Researcher: The target is a bacteriocin immunity protein from Lactiplantibacillus: MCNVKSEVQGIIQDLYQELAPTAANQEIRAALLKAHQQLKQAPQLDHALIKRLTNDVTYNIFTKQLRLTPTENLLVSELLSVSHRLSA

The starting binder is a nanobody: EVQLVESGGGLVKPGGSLRLSCAASGFTSSITNMAWFRQAPGKEREFVSAILLDDDIKYADSVKGRFTISRDNAKNSLYLQMNSLRAEDTAVYYCAALDLWSANFNIAYWGQGTLVTVSS

Computed backbone of the complex, before any changes:
């Protein structure tokens, strides 16, 4: 049965693959890669790490006023949703 | 549907203060991310400040220490306290929000804007 850590790892991997390697996406792609490596090394899901990742992604969308594809939008929305659940 | 209405703009002298408000309505889910942007005449819209998950607050470098963002969850309202205002702060200020359920970050929910003029 899929757990929250596996769900988050899937979202991170898929979003990294969907984001084109452009200058506008560079900071988000770097944050995703870093989070991926940190989650691989940890036995338990680090809630604070995932919330910080989500805020870094959102911050970059705001500051760079990015236009996302429908698939990218879905993945970011799923990341927000998971992070909101972890904030409870 | 989703509406953001800014208020509180006006004319103020350098060194003065203003408090902007943004009333949000029509959201069907939790609003977790709200922000202020501004646009001076003839310039591109720029980021000012945001409140993100867990009340993580961000400021553009140009406003740090002078502006304070806050929100009132009971009223679904976002605020921007602007102190030590300068001529370069003159702009139309916009409220923006992300809706968790929209699944479309390309649709920025924006208010109509409120004009702030800092002038002698």

How does it sit?

Modeller: Every structure and outcome here is a computed prediction, with no experiment behind it. Numbering runs sequentially along each chain, not by an antibody scheme. The binder covers a mostly helical face, with its N33, A35, F37, L52 and L98 surrounding target F62. In CDR2, D54 forms a salt bridge with target K51, while D56 and the L53 backbone hydrogen-bond to target N55. In CDR3, F105 lies against target I61, L68, V76, S77 and L80.

Researcher: Summarise the binding consequence of L53Y with K58Q.

Modeller: Greatly reduced predicted binding. Binder L53 touches target T54 and bonds to N55 through its backbone; the tyrosine gives up both for target H84. Binder Q58 keeps the lysine's contact with target Y59. Losing the CDR2 hydrogen bond may matter, but the two edits cannot be separated here.

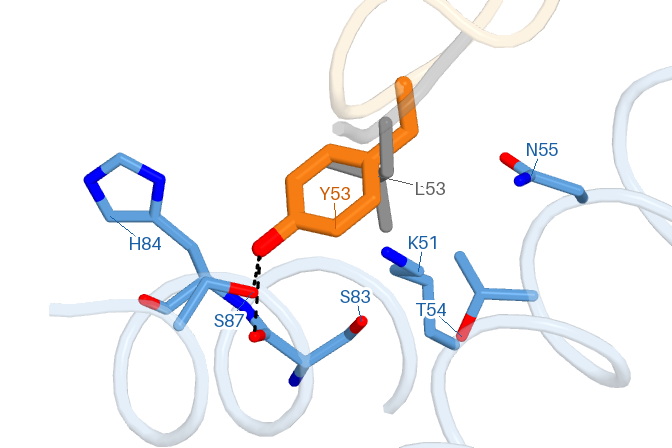
L53Y near target T54, N55 and H84, with the old side chain gray, the new one orange and target residues blue. These views use one predicted model apiece and draw its polar contacts as dashes; only those that persist from model to model count as bonds in the text.

Researcher: Do D54N, F105P and A108F undermine what the incumbent, still the starting design, does well?

Modeller: Yes, they are predicted to undermine it. The pose shifts, neutral binder N54 loses the salt bridge to target K51, and proline abandons nearly all of F105's hydrophobic patch. Binder F108 reaches target I61 and F62, apparently without making up the difference.

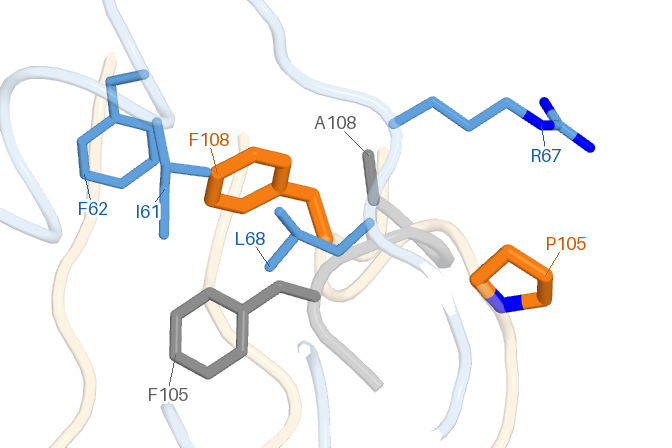
F105P and A108F by target I61, F62 and L68, with the old binder laid onto the new pose.

Researcher: Which way do L98F, N104D and F105L shift affinity?

Modeller: Downward; predicted affinity drops. Binder F98 adds target I61 to its F62 contact, but the smaller L105 lets go of target I61 and S77. Binder residue 104 only grazes target N73 either way. Reduced coverage at 105 is one possible cause.

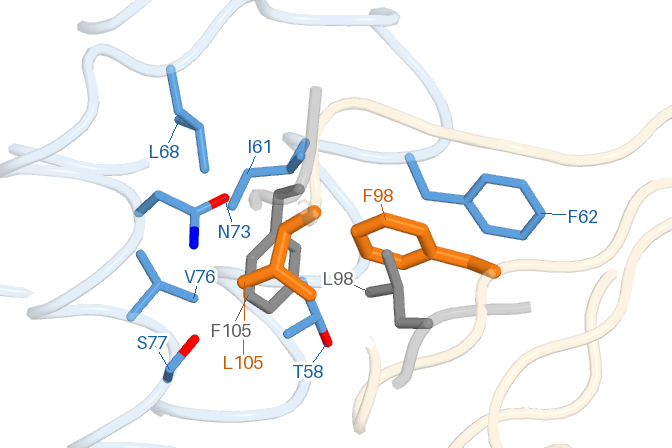
F105L and L98F among target I61, F62, L68 and V76.

Researcher: True or false: I107N changes binding very little.

Modeller: False; modelled binding deteriorates. Neither side chain holds a steady contact with the target, so nothing direct explains it. Elsewhere, binder F37 and R45 lose target Q65 as other contacts form, suggesting an indirect effect.

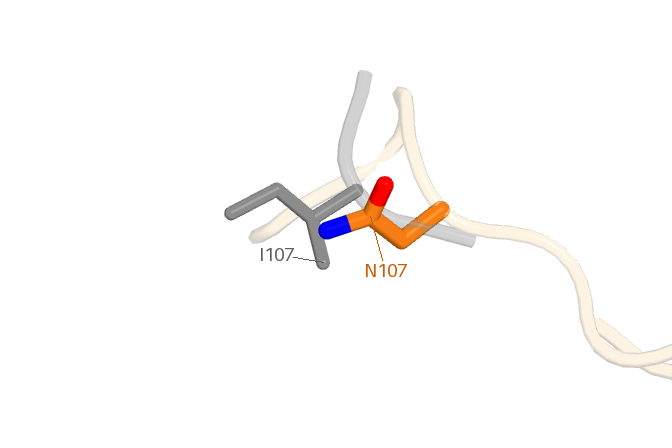
I107N, with no target residue close enough to draw.

Researcher: Does the nanobody bind better with K58Q and F105P?

Modeller: No, it is predicted to bind worse. Binder Q58 leaves target Y59. P105 makes a backbone hydrogen bond with target L68, but loses the phenylalanine's broad nonpolar contact and the bond to target N73. Proline's small ring is probably a poor substitute on that surface.

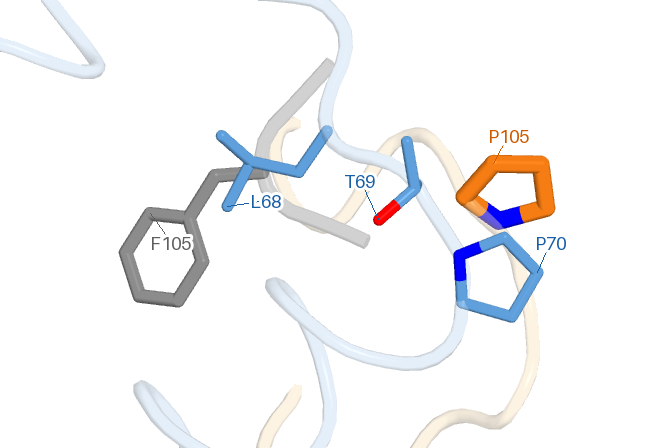
F105P by target L68, T69 and P70, with the old binder laid onto the new pose.

Researcher: What is the effect of L52F with L100W?

Modeller: Negative, in the prediction. Binder F52 trades target F62 for T58, and W100 adds target S81 to L80 and H84. The pose shifts, and binder L53 loses its bond to target N55. The two larger rings may be displacing CDR2.

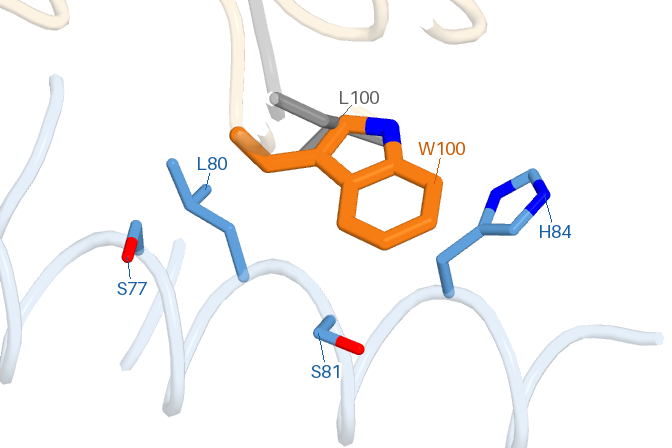
L100W beside target S77, L80, S81 and H84.

Researcher: Summarise the consequence of K58Q with L98K.

Modeller: Sharply reduced computed binding. Binder Q58 still meets target Y59, and K98 still meets target F62. Burying a charge where leucine lay against an aromatic ring is plausibly costly, though this mutant does not isolate that edit.

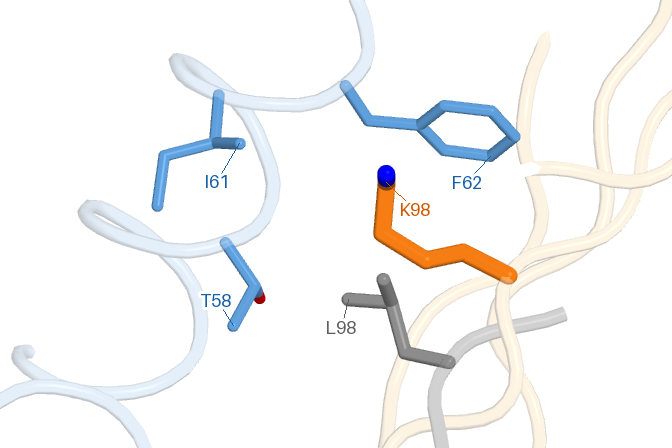
L98K beside target T58, I61 and F62.

Researcher: Does I107N with A108F undermine the incumbent?

Modeller: No, it builds on it, improving predicted binding, and this mutant becomes the incumbent. Binder N107 still has no steady partner, but F108 reaches target F62, which alanine did not. Since I107N alone is unfavorable, the gain points to A108F, probably through extra aromatic packing.

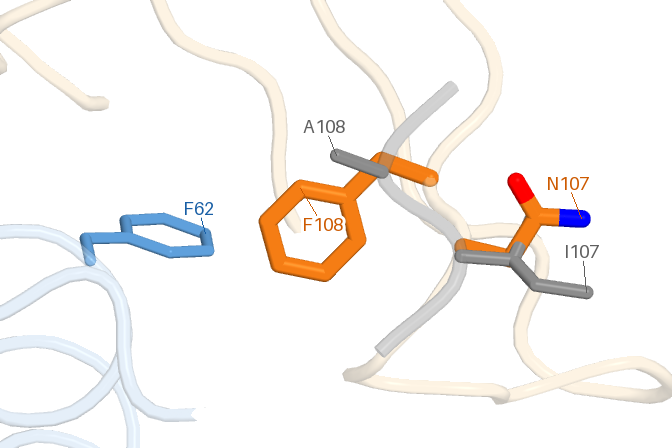
A108F and I107N with target F62.

Researcher: From that new incumbent, predict how L53Y and D54N shift affinity.

Modeller: Steeply downward, by the prediction. Binder Y53 hydrogen-bonds to target T54 and S83 but loses the backbone bond to N55. Binder N54 bonds to target N55 instead of holding K51 and S87. The new polar contacts seem not to repay those lost, which include the salt bridge.

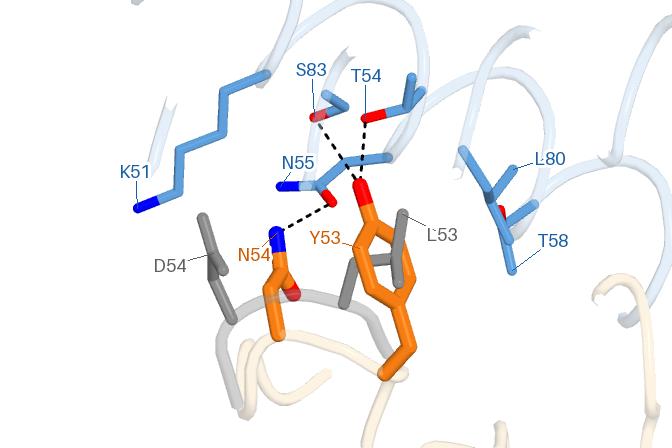
L53Y and D54N near target K51, T54, N55 and S83, with the old binder laid onto the new pose.

Researcher: True or false: D54W changes binding very little.

Modeller: False; predicted binding improves. The salt bridge goes, but in a shifted pose the tryptophan spreads across target K51, T54, N55 and S83 and still hydrogen-bonds to S87. Its broad indole spans two helical stretches, which probably outweighs the lost charge pair. D54W joins I107N and A108F in the incumbent.

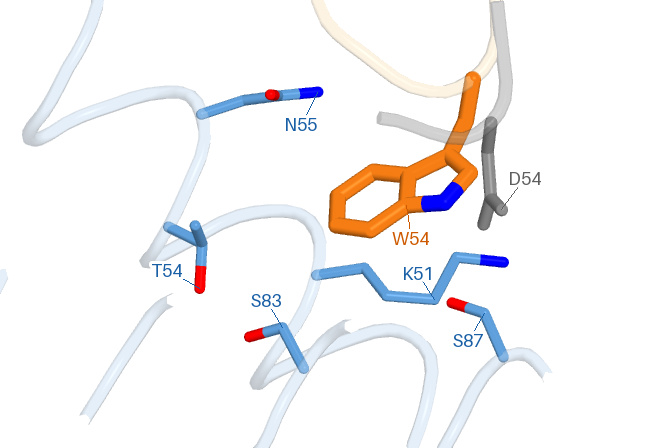
D54W among target K51, T54, N55, S83 and S87.

Researcher: Does it bind better with A96G?

Modeller: No, about the same in the model. Removing the methyl loosens this position's contact with target F62, while binder W110 gains one there, perhaps compensating. The incumbent keeps alanine.

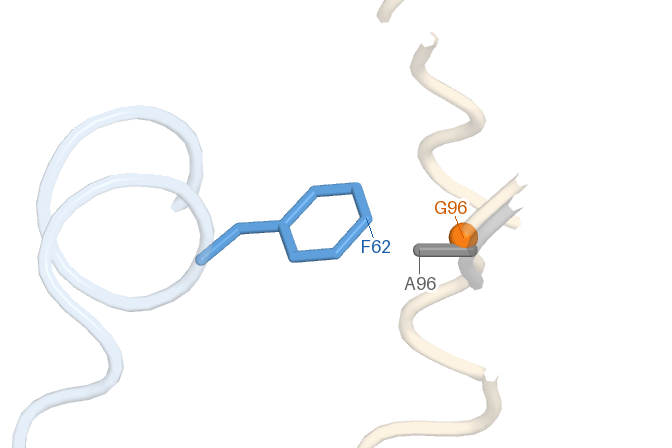
A96G beside target F62.

Researcher: What is the effect of F108W?

Modeller: Negative, as modelled. Both rings contact target I61, F62 and Q65, so the extra bulk finds no new partner. Binder N106 also loses a backbone hydrogen bond to target R67, suggesting that tryptophan disturbs the neighbouring loop.

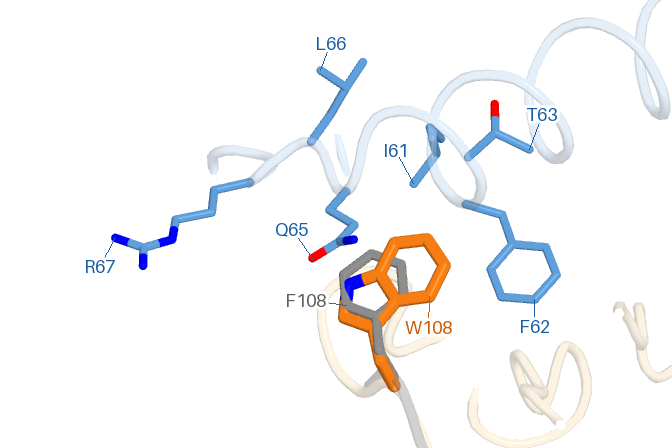
F108W near target I61, F62, Q65 and R67.

Researcher: Summarise what W54S does to binding.

Modeller: Reduced binding is expected. Serine only brushes target K51 and S87, giving up the tryptophan's wide contact, and the pose shifts. It appears too short to span that site.

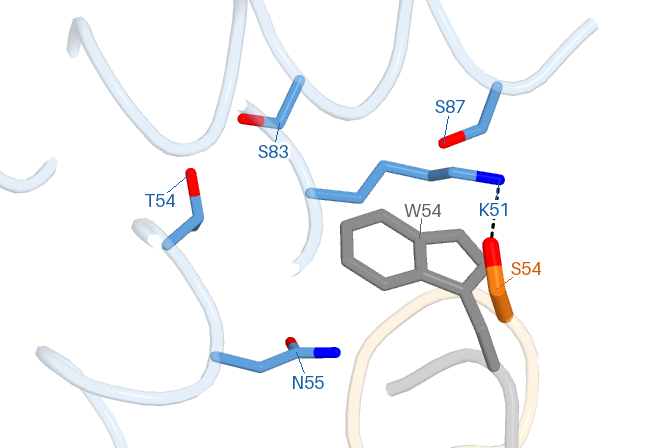
W54S near target K51, S83 and S87.

Researcher: Does W54T undermine what the incumbent does well?

Modeller: Yes, severely, in the prediction. Threonine hydrogen-bonds to target N55 but leaves target K51, T54, S83 and S87, and binder L53 loses its own bond to that asparagine. A small polar group seemingly cannot replace the indole's surface.

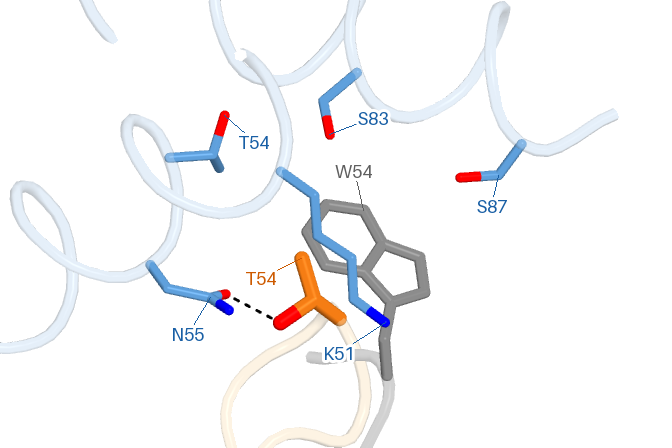
W54T near target K51, T54 and N55.

Researcher: In which direction does W54Y move affinity?

Modeller: Downward; predicted affinity falls a long way. Tyrosine touches target K51 and hydrogen-bonds to S83 and S87, but no longer covers target T54 and N55. The indole's particular shape may matter more than aromaticity. The contacts do not explain why tyrosine fares worse than serine.

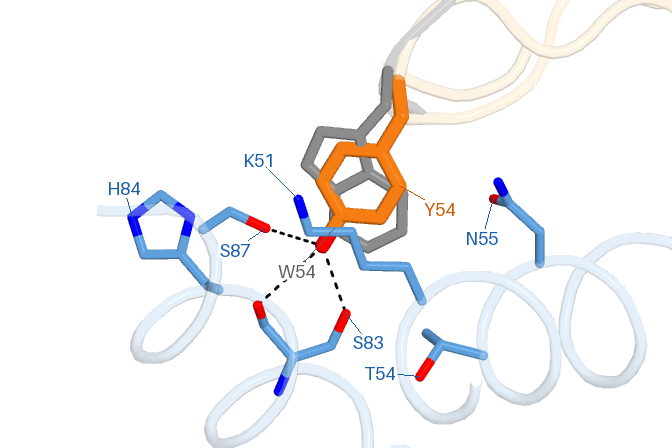
W54Y among target K51, N55, S83 and S87.

Researcher: True or false: A97M changes binding very little.

Modeller: True, as computed. Alanine scarcely reaches target F62, and methionine makes no lasting contact. The pose shifts and contacts are exchanged elsewhere, but this side chain seems peripheral. The edit is not kept.

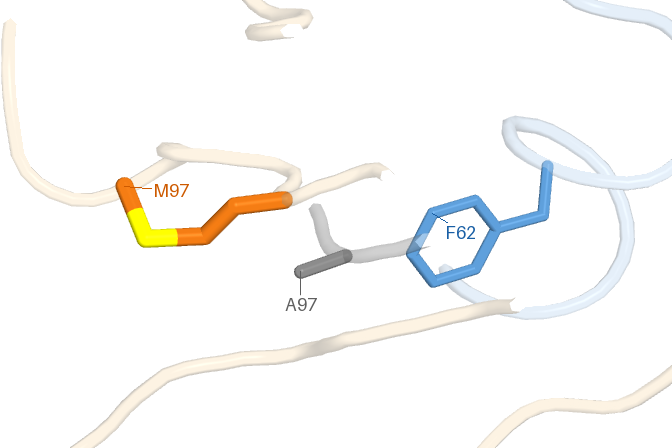
A97M with target F62.

Researcher: Is binding better with D56K?

Modeller: No, it is predicted to be worse. Binder D56 hydrogen-bonds to target N55, whereas lysine hardly meets it. Lysine's side chain cannot accept that bond as a carboxylate does, and with nothing else changing at the interface, this is the likely cause.

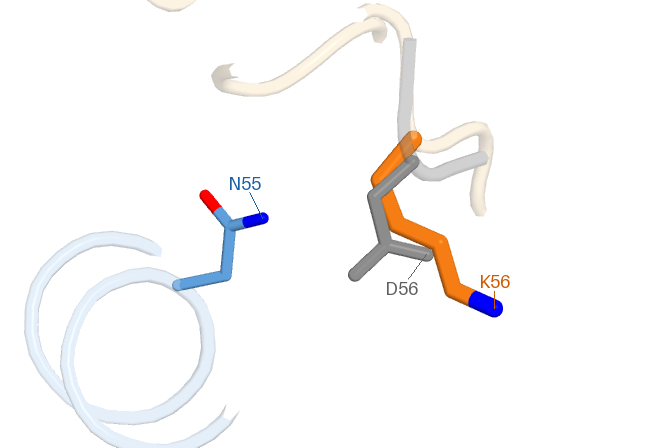
D56K beside target N55.

Researcher: What is the effect of N33A, L53Y and K58Q together?

Modeller: Positive, by prediction, and all three enter the incumbent. Binder A33 gives up a hydrogen bond to target T58 but stays against F62. Binder Y53 keeps the backbone bond to target N55 and adds T58 and L80, while binder Q58 holds target Y59. L53Y with K58Q is strongly unfavorable in the starting design, so context matters. Alanine may make room for the tyrosine, or binder W54 may position it differently; no mutant separates these possibilities.

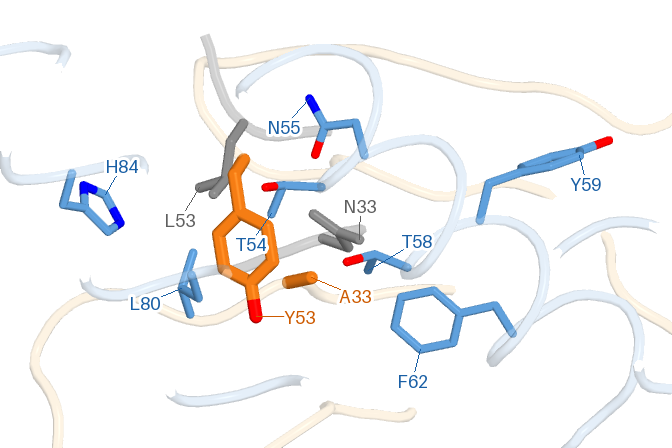
L53Y and N33A near target N55, T58, F62 and L80.

Researcher: Summarise the consequence of W54S on this background.

Modeller: Greatly reduced predicted binding. Tryptophan here covers target K51, T54, N55, S83 and H84, while serine merely skims K51. The binder's framework also loses contacts with target Q65 and F62, suggesting that W54 helps hold the whole pose. The tryptophan stays.

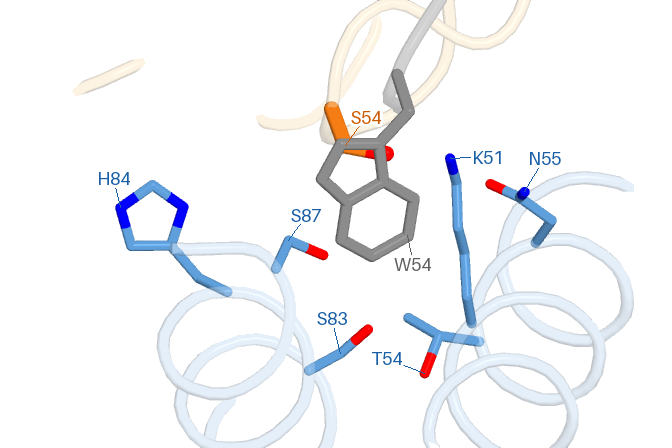
W54S near target K51, N55, S83 and H84.

Researcher: Which design is best overall?

Modeller: The one carrying N33A, L53Y, D54W, K58Q, I107N and A108F: EVQLVESGGGLVKPGGSLRLSCAASGFTSSITAMAWFRQAPGKEREFVSAILYWDDIQYADSVKGRFTISRDNAKNSLYLQMNSLRAEDTAVYYCAALDLWSANFNNFYWGQGTLVTVSS

It is predicted to bind far better than the start, and its interface is modelled with confidence.

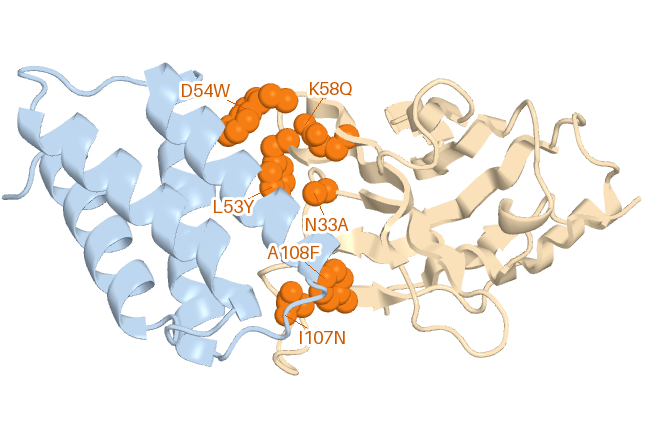
The final complex, with the target pale blue, the binder pale orange and side chains that differ from the start as orange spheres.

Researcher: What does this target want from a binder?

Modeller: The predictions favor a nonpolar enclosure around target F62, built from binder A33, A35, F37, F47, A50, L52, L98 and F108. At binder position 108, phenylalanine does better than either alanine or tryptophan.

They also favor a CDR2 that spans the helices. That means tryptophan at binder position 54, reaching from target K51 to S83, with the backbone of binder residue 53 bonded to target N55. Tyrosine at 53 helps only as part of a combination, alongside A33 and Q58 on the W54 background. In the final CDR3, L100 meets target N73, V76 and S77, and N107 bonds to the backbone of target L66 and L68, although I107N alone is unfavorable.

They argue against serine, threonine or tyrosine in place of binder W54, and against lysine in place of D56. Lysine at binder 98, larger rings at 52 and 100, and replacements of F105 also appear only in poorer mutants, but always with other edits, and F105 is not among the final contacts. Those warnings are less certain, and an edit's predicted value can change with its neighbours and the pose.